Student: The target is the ATP-dependent Clp protease ATP-binding subunit ClpC from Kutzneria.

Target sequence: MMFERFSRPAREVVATARQEAEALGHRHFGTEHLLLALVSGTGGGHDALVAAGVDRALVAAAIADTTVLGAADADALKSVGIDLDAVLSRITESFGPDALRKAVPGRRRGRVGVSPRVKKVLELALREAVHLGHQAIGTEHILLGILRDGSGRAFTIITGAGVDPVELRRTVVDGFGKAA

Starting minibinder sequence: SDMEDDKEILKKKKKRLDKFMKKLKKDYRKIYKKHAEENGLSLEDTDEFMQKFFERLYNIVWSALSEQ

Predicted complex (target, then binder):
């Protein structure tokens, strides 16, 4: 049970990330949705991100470039002679069904899945808490996990905003000394 | 250890996606070019629309692959 050491705010970040992905029609929540949840909530992870200039509007805009393809897109493509379903079939044939996040008739319904990158980030959050001698995994440790992972959409959004991940890590770690 | 392997895996995935997208664009341009000719549509406008679609499609697929 990975979450037994997660604080209530950290658990809420994970739950909110899934809800954000679901609202966007994504089939899995990724590290970008963890980041969106961090900047949308409260706590040390939120505070460090906002202080570095990473707010909800910035993150939401960066995520918007992965908006799910829907009926309006299919209609627009049809007007230029393109069958969207045929295009999507070529993608799933080459990369598997998990390469698409659009909900298509006949797809499994229910809870948004967890990307492997998110699982890695949450494991790294635990390792960051252990390294720092902390019993609970807070929102700060989730952010440290993102920075330690150093890959994926959340990290790219942070660095794309001009944020130095070394300095952001220092800000987070320094914040523990003041809050304790 | 795992971080160095991760970066190499992602680099290979990106290269594979780039190659796939190049062929996909080429194949579908033949189709929509013919459609534009048959229906009196501007090929220039259709190219511009399709470029935006392929950029969006790339971002959707890469977002999924980079999170694996």
């Amino acid at each position: 049970m990975m979450f037994e050491r997660f604080s209530r705010p950290a658990r809420e970040v994970v739950a909110t990330a899934r809800q954000e992905a679901e609202a966007l029609g994504h089939r899995h929540f990724g590290t970008e949705h963890l980041l969106l949840a961090l900047v949308s909530g409260t706590g040390g992870g939120h505070d460090a991100l906002v202080a570095a200039g990473v707010d909800r509007a910035l993150v939401a805009a960066a995520i918007a470039d992965t908006t799910v393809l829907g009926a309006a897109d299919a209609d627009a493509l049809k007007s230029v002679g393109i069958d969207l379903d045929a295009v999507l079939s070529r993608i799933t044939e080459s990369f598997g069904p998990d390469a698409l996040r659009k909900a298509v008739p006949g797809r499994r319904r229910g809870r948004v899945g967890v990307s492997p990158r998110v699982k890695k980030v949450l494991e790294l959050a635990l390792r960051e808490a252990v390294h720092l001698g902390h019993q609970a995994i807070g929102t700060e440790h989730i952010l440290l996990g993102i920075l330690r992972d150093g890959s994926g959409r959340a990290f790219t959004i942070i660095t794309g905003a001009g944020v130095d991940p070394v300095e952001l890590r220092r800000t987070v770690v320094d914040g523990f000394g003041k809050a304790a | 250890s795992d971080m160095e392997d991760d970066k190499e895996i992602l680099k290979k995935k990106k290269k594979r996606l780039d190659k796939f997208m190049k062929k996909l664009k080429k194949d579908y341009r033949k189709i929509y070019k013919k459609h534009a000719e048959e229906n009196g549509l501007s090929l220039e406008d259709t190219d511009e629309f399709m470029q935006k679609f392929f950029e969006r499609l790339y971002n959707i697929v890469w977002s999924a692959l980079s999170e694996q």

Tutor: All the structures and binding effects here are predicted by computation, and none is measured.

Student: What does E48→K do in the binder's second helix?

Tutor: Predicted affinity is essentially unchanged. Neither glutamate nor lysine keeps in contact with the target, so the reversed charge probably has little to act on. Elsewhere, binder M3 picks up target L124. The starting design remains the parent, the best design so far and the one each new mutant is built on.

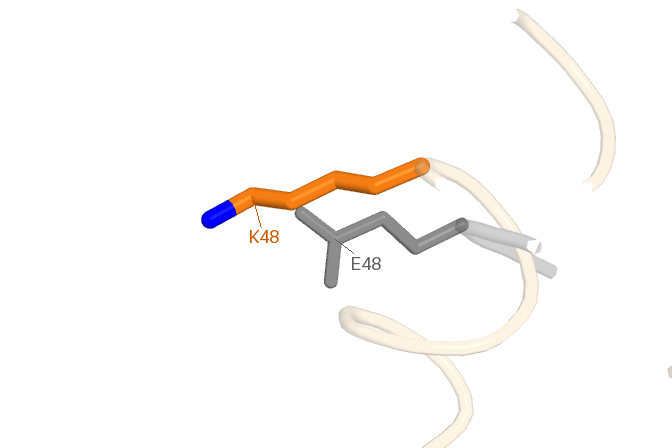
E48→K, with the old side chain gray and the new one orange; target residues, blue in the close-ups, are too distant to appear here. Throughout, dashed lines are the polar contacts of just the one model drawn; the description keeps to bonds found in a majority of the models.

Student: What about K13→L, in the first helix?

Tutor: The predicted effect is neutral. The lysine has no stable partner, while leucine reaches target F95. Leucine suits an aromatic neighbour, but this extra nonpolar contact brings no evident benefit and is not kept.

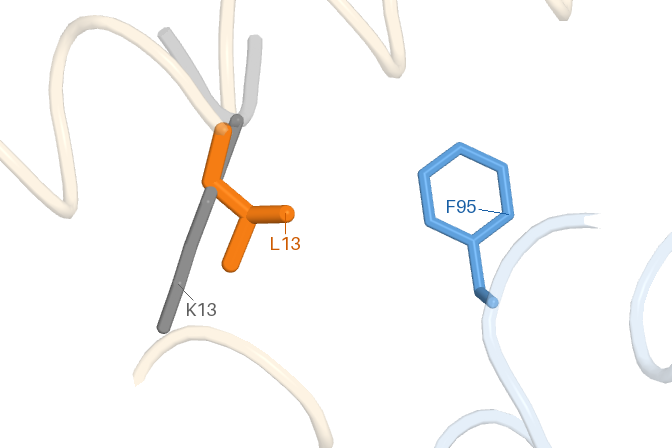
K13→L beside target F95.

Student: And M3→A with R16→K, also in that helix?

Tutor: Predicted affinity holds steady, so the parent stays. Alanine gives up the methionine's contact with target R148. Lysine does what the arginine does, hydrogen bonding to the backbone of target S94 and resting against F95, which suggests that either long, basic side chain serves.

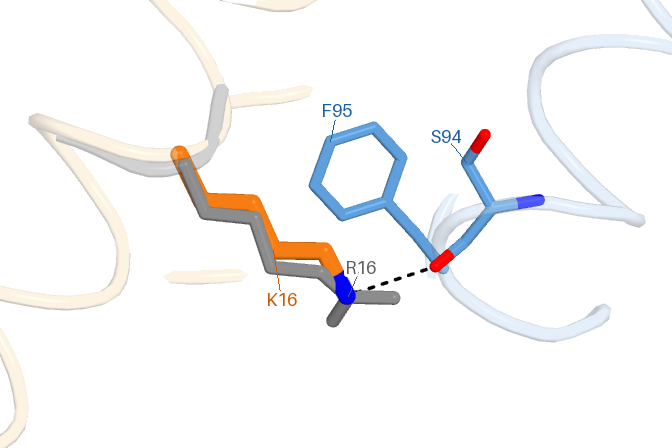
R16→K with target S94 and F95.

Student: How does F49→W fare in the second helix?

Tutor: It is expected to leave affinity about where it is. The larger ring still lies against target A76 and L77 but leaves V80. Binder Y32 picks up that valine, while binder I31 loses target I82. The contacts seem merely redistributed, and the swap is dropped.

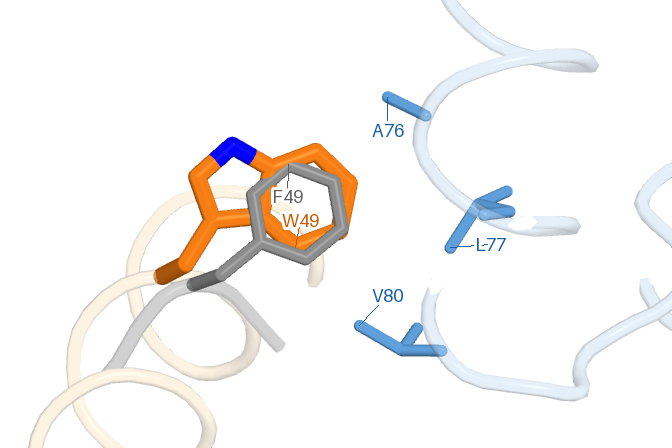
F49→W with target A76, L77 and V80.

Student: What happens with D2→S and Y28→H?

Tutor: There is no appreciable change in predicted affinity, and neither is kept. Serine only grazes target K120, where the aspartate has no lasting contact. Histidine keeps the tyrosine's contacts with target I82 and V87 but loses R90, and binder L10 gains target S151. A smaller ring appears adequate for this nonpolar patch.

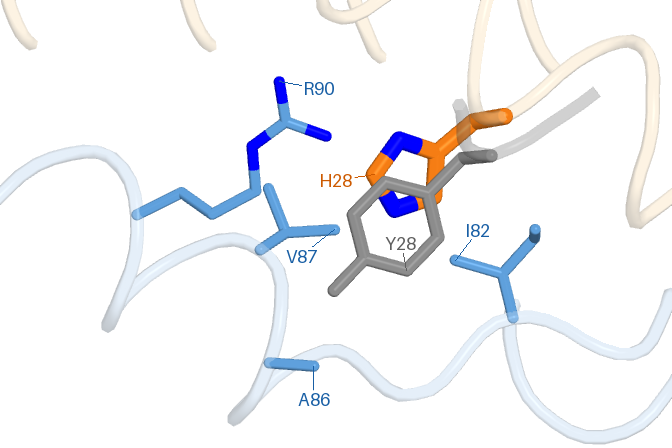
Y28→H among target I82, A86, V87 and R90.

Student: And L17→V with L24→P, both in the first helix?

Tutor: Predicted affinity decreases sharply. In the parent, L17 rests on target F95 and L24 on target R90, but the mutant cannot be placed reliably on the target, so its contacts are unknown. Proline lacks the backbone NH needed for helical hydrogen bonding, and valine favors helices less than leucine does. A disrupted helix is plausible, though neither swap is tested alone.

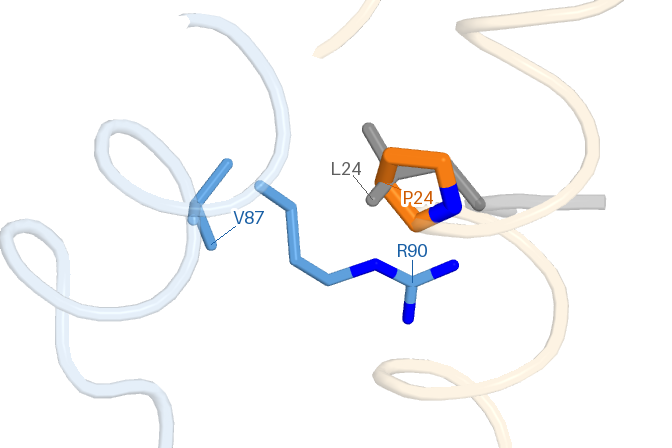
L24→P near target V87 and R90, with the mutant laid onto the parent's pose.

Student: What about I31→M with F49→L, one in each helix?

Tutor: This pair is expected to enhance affinity, and the mutant becomes the parent. The contacts don't explain why. Methionine only brushes target G81 and I82, whereas isoleucine sits against I82. Leucine keeps target V80 but lets go of A76 and L77. Binder R56 also loses target L69, and binder S63 loses its hydrogen bond to target E32. These side chains may fit more comfortably, but neither swap can be credited separately.

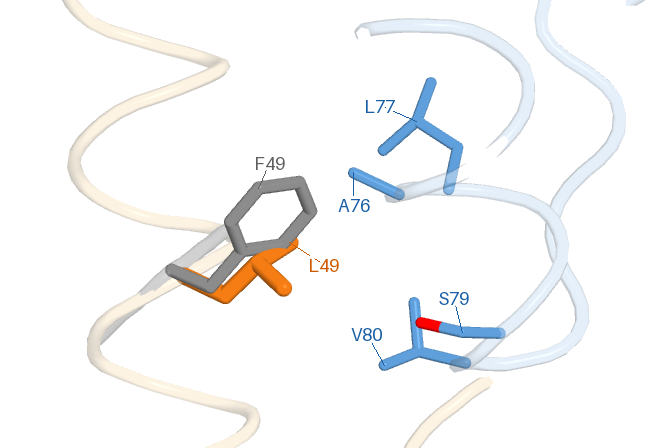
F49→L with target A76, L77, S79 and V80.

Student: With M31 and L49 in place, what does I60→S do?

Tutor: Predicted affinity barely moves. Isoleucine lies against target T66, T67 and L69, while the small serine meets target A103 instead. Nearby, binder S63 regains its bond to target E32, binder A64 makes a backbone hydrogen bond to target R101, and binder L65 reaches target A99. These may offset the lost packing. The parent keeps I60.

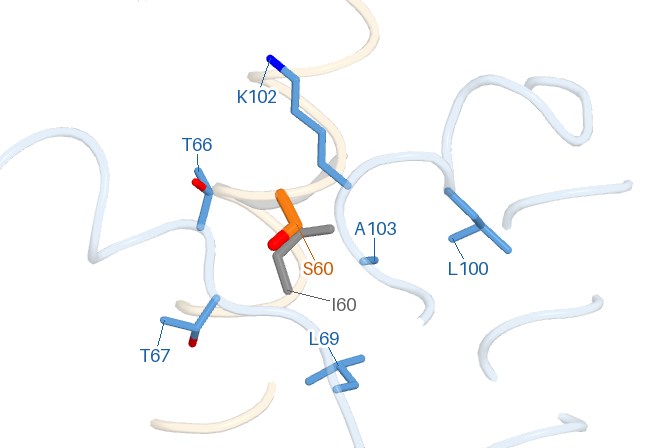
I60→S among target T66, T67, L69 and A103.

Student: How about Y32→F together with L65→Q?

Tutor: The predicted effect is negative. Phenylalanine keeps the tyrosine's contact with target I82 and adds V80. Near the end of the second helix, leucine leans on target F95, which glutamine hardly reaches. Putting a polar amide beside that ring is a likely cost, although removing the tyrosine hydroxyl could also matter.

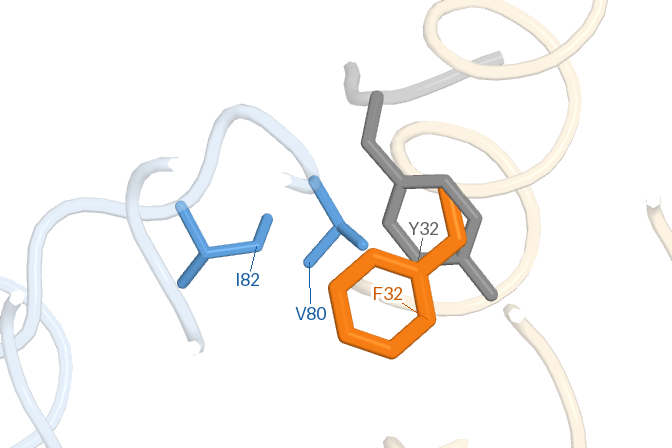
Y32→F beside target V80 and I82.

Student: What does F53→S do, midway along the second helix?

Tutor: Affinity is predicted to stay much the same. Phenylalanine spans target L69, L77, L84 and V87, and serine retains only L77. Meanwhile binder Y32 and M50 gain target V80, and binder R56 bonds to the backbone of target D65. Neighbours may be compensating for the missing ring. The parent is unchanged.

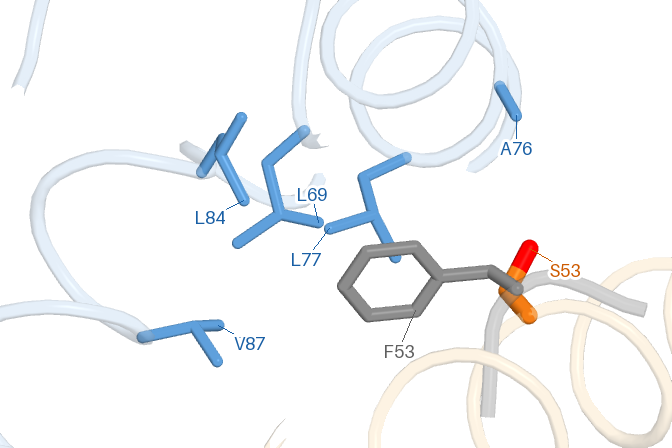
F53→S among target L69, L77, L84 and V87.

Student: And M50→L with L65→F, in the same helix?

Tutor: Together they are expected to reduce affinity. Methionine touches target L77 and I82, but the shorter, branched leucine holds only I82, and binder Y32 loses its own contact with that residue. Phenylalanine at 65 keeps target F95 and adds A99. The thinner packing around position 50 may be responsible, but the pairing leaves that open.

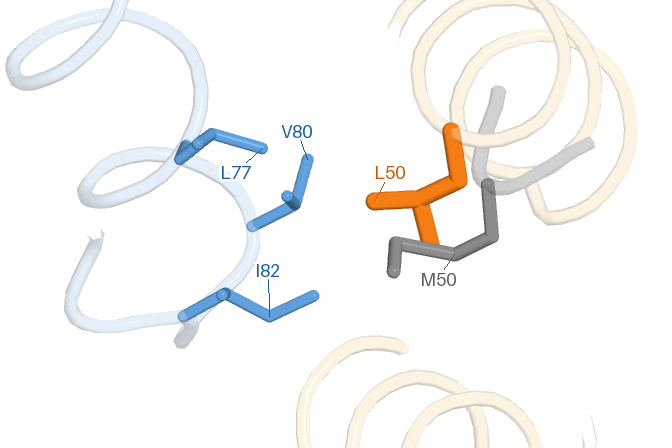
M50→L with target L77, V80 and I82.

Student: What comes of F53→P?

Tutor: The predicted effect is roughly neutral, and the parent stays. Proline meets target D73 and L77 in place of the ring's broad nonpolar patch. Binder Y32 shifts from target I82 to V80, and binder M50 gains target A76 and V80, while binder H35 and L49 lose target G81 and V80 respectively. Proline usually strains a helix, and these contacts don't explain why it is tolerated.

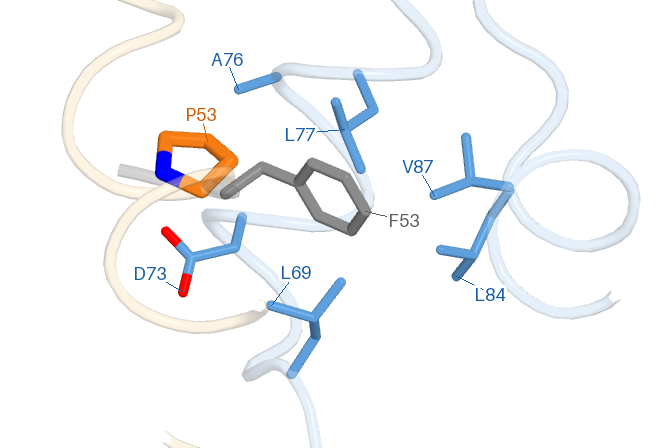
F53→P among target L69, D73, L77, L84 and V87.

Student: What about L17→M combined with M50→L?

Tutor: Predicted affinity decreases. Methionine at 17 preserves the contact with target F95. Leucine at 50 keeps target I82 and gains V80, which binder L49 loses, but again it misses target L77. New contacts from binder I60 to target K102 and binder L65 to target A99 don't make up the difference. Both mutants carrying L50 fall behind, which points to methionine's reach as useful without isolating it.

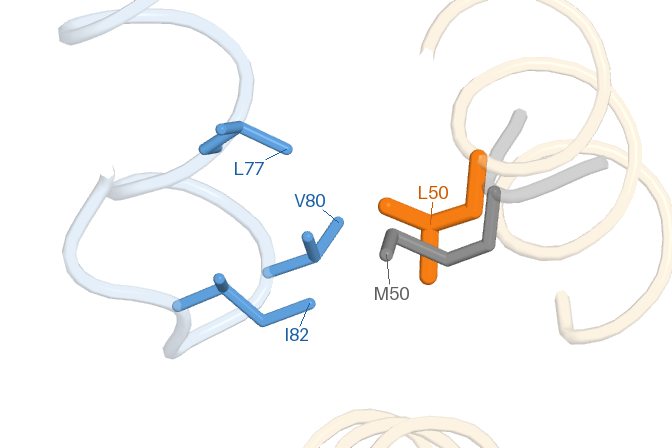
M50→L beside target L77, V80 and I82.

Student: And F53→L?

Tutor: No real shift in affinity is expected. Leucine holds target L69 and L77 but not L84 or V87. Binder R56 regains target L69, and binder L49 loses target V80. Serine, proline and leucine all roughly match phenylalanine here, so the ring seems dispensable, though it stays in the parent.

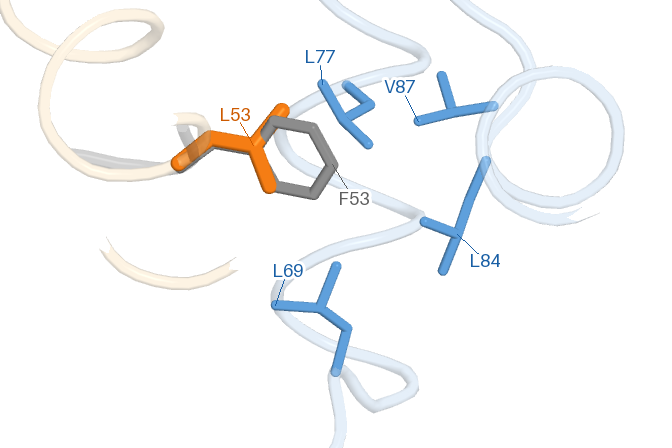
F53→L with target L69, L77, L84 and V87.

Student: How does V61→W fare, further along that helix?

Tutor: It is expected to reduce affinity. Valine sits against target I91, and tryptophan extends to F95 and L100 as well. However, binder L17 and L65 both lose target F95, binder A64 loses target A99, and binder K23 comes near the similarly charged target R90. Despite some added packing from binder D27 and M50, the bulky ring seems to crowd its neighbours off the target.

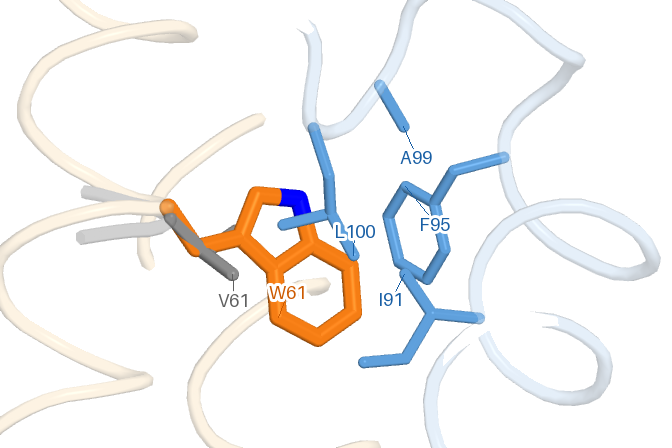
V61→W among target I91, F95, A99 and L100.

Student: What does S66→Q do, near the binder's C-terminus?

Tutor: Predicted affinity increases, and this mutant becomes the parent. The backbone hydrogen bond to target R117 remains, while glutamine also lies along target R153 and hydrogen bonds to T156. Its length probably carries a polar group to a partner that serine cannot reach. Binder R56, I60 and E67 also gain packing against target L69, K102 and R153 respectively.

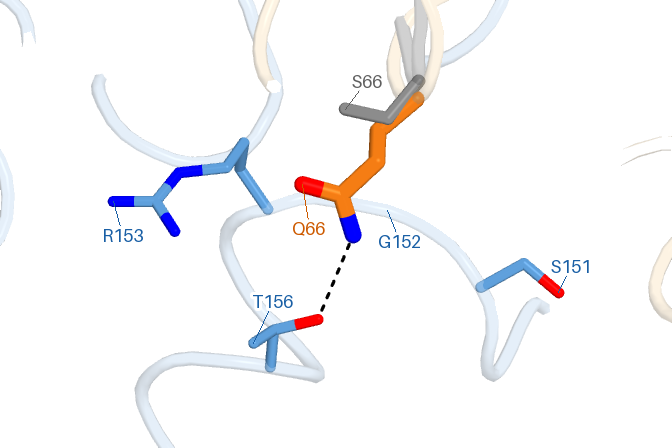
S66→Q with target S151, G152, R153 and T156.

Student: On that parent, what about Y28→W?

Tutor: Its predicted effect is negative. Tryptophan keeps target I82 and V87 and adds A86, but binder M31 loses target I82. Distant gains, binder M3 with target R148 and binder N59 with target D65, don't compensate. Since histidine is tolerated here in the starting design, the site may accept a smaller ring more readily than a larger one.

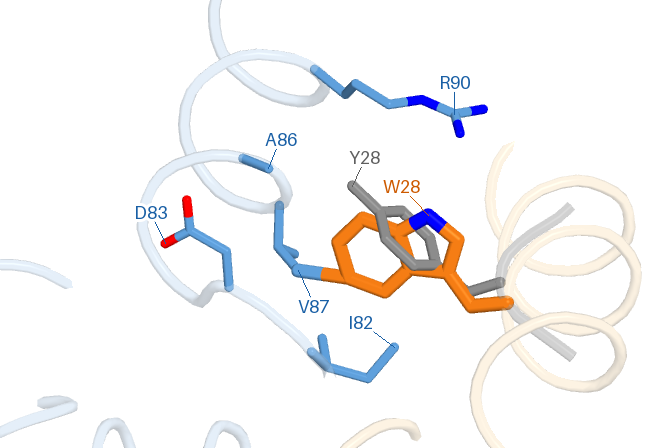
Y28→W among target I82, D83, A86, V87 and R90.

Student: And R56→N with Q66→K?

Tutor: Predicted affinity decreases for this pair. Arginine forms a salt bridge with target D73, hydrogen bonds to T67 and the V68 backbone, and lies against L69. The short, neutral asparagine only skims target L69 and D73. Lysine at 66 keeps the bonds to target R117 and T156 but loses R153. Binder M31 and I60 also shed contacts, while binder L49 gains target A76. Losing the arginine's network is a plausible cause, though the lysine may contribute.

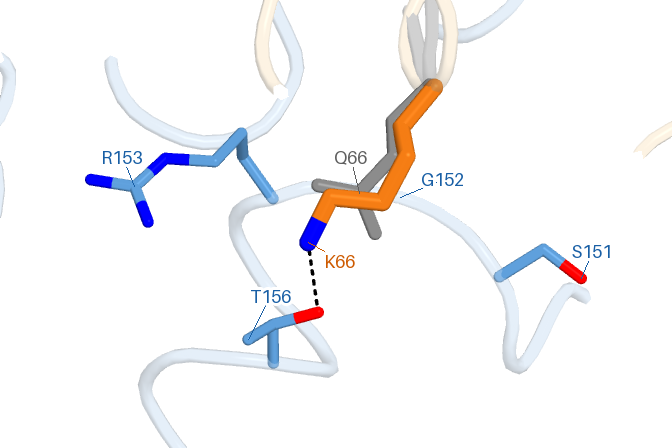
Q66→K with target S151, G152, R153 and T156.

Student: Which design comes out best overall?

Tutor: The one carrying I31→M, F49→L and S66→Q. It has higher predicted affinity than the start, and its interface is modelled with confidence.

Its sequence: SDMEDDKEILKKKKKRLDKFMKKLKKDYRKMYKKHAEENGLSLEDTDELMQKFFERLYNIVWSALQEQ

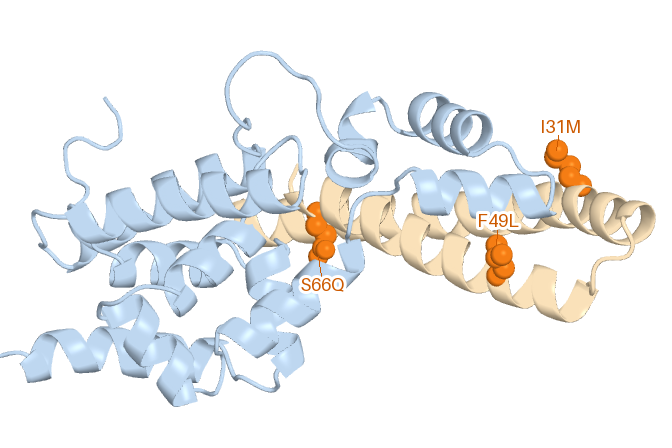
The final complex, with the target pale blue, the binder pale orange and the side chains that differ from the start as orange spheres.

Student: So what does this target want from a binder?

Tutor: The predictions favor nonpolar side chains that fit without crowding. Binder L17, F20, L57, V61 and L65 cover the patch around target I91 and F95. Binder Y28, M31, Y32, L49 and M50 cover the one around target L77, V80 and I82, with M31 and L49 favored as a pair. Positions 53 and 60 tolerate smaller residues.

Among polar positions, the predictions favor long side chains: glutamine at 66 reaching target T156, and probably arginine at 56 facing target D73. Binder D6 and D27 form salt bridges and E67 makes a web of hydrogen bonds, though no swap tests them.

The predictions disfavor tryptophan at 28 or 61. With less certainty, because the swaps come in pairs, they also argue against proline at 24, leucine at 50, asparagine at 56, and glutamine or phenylalanine at 65.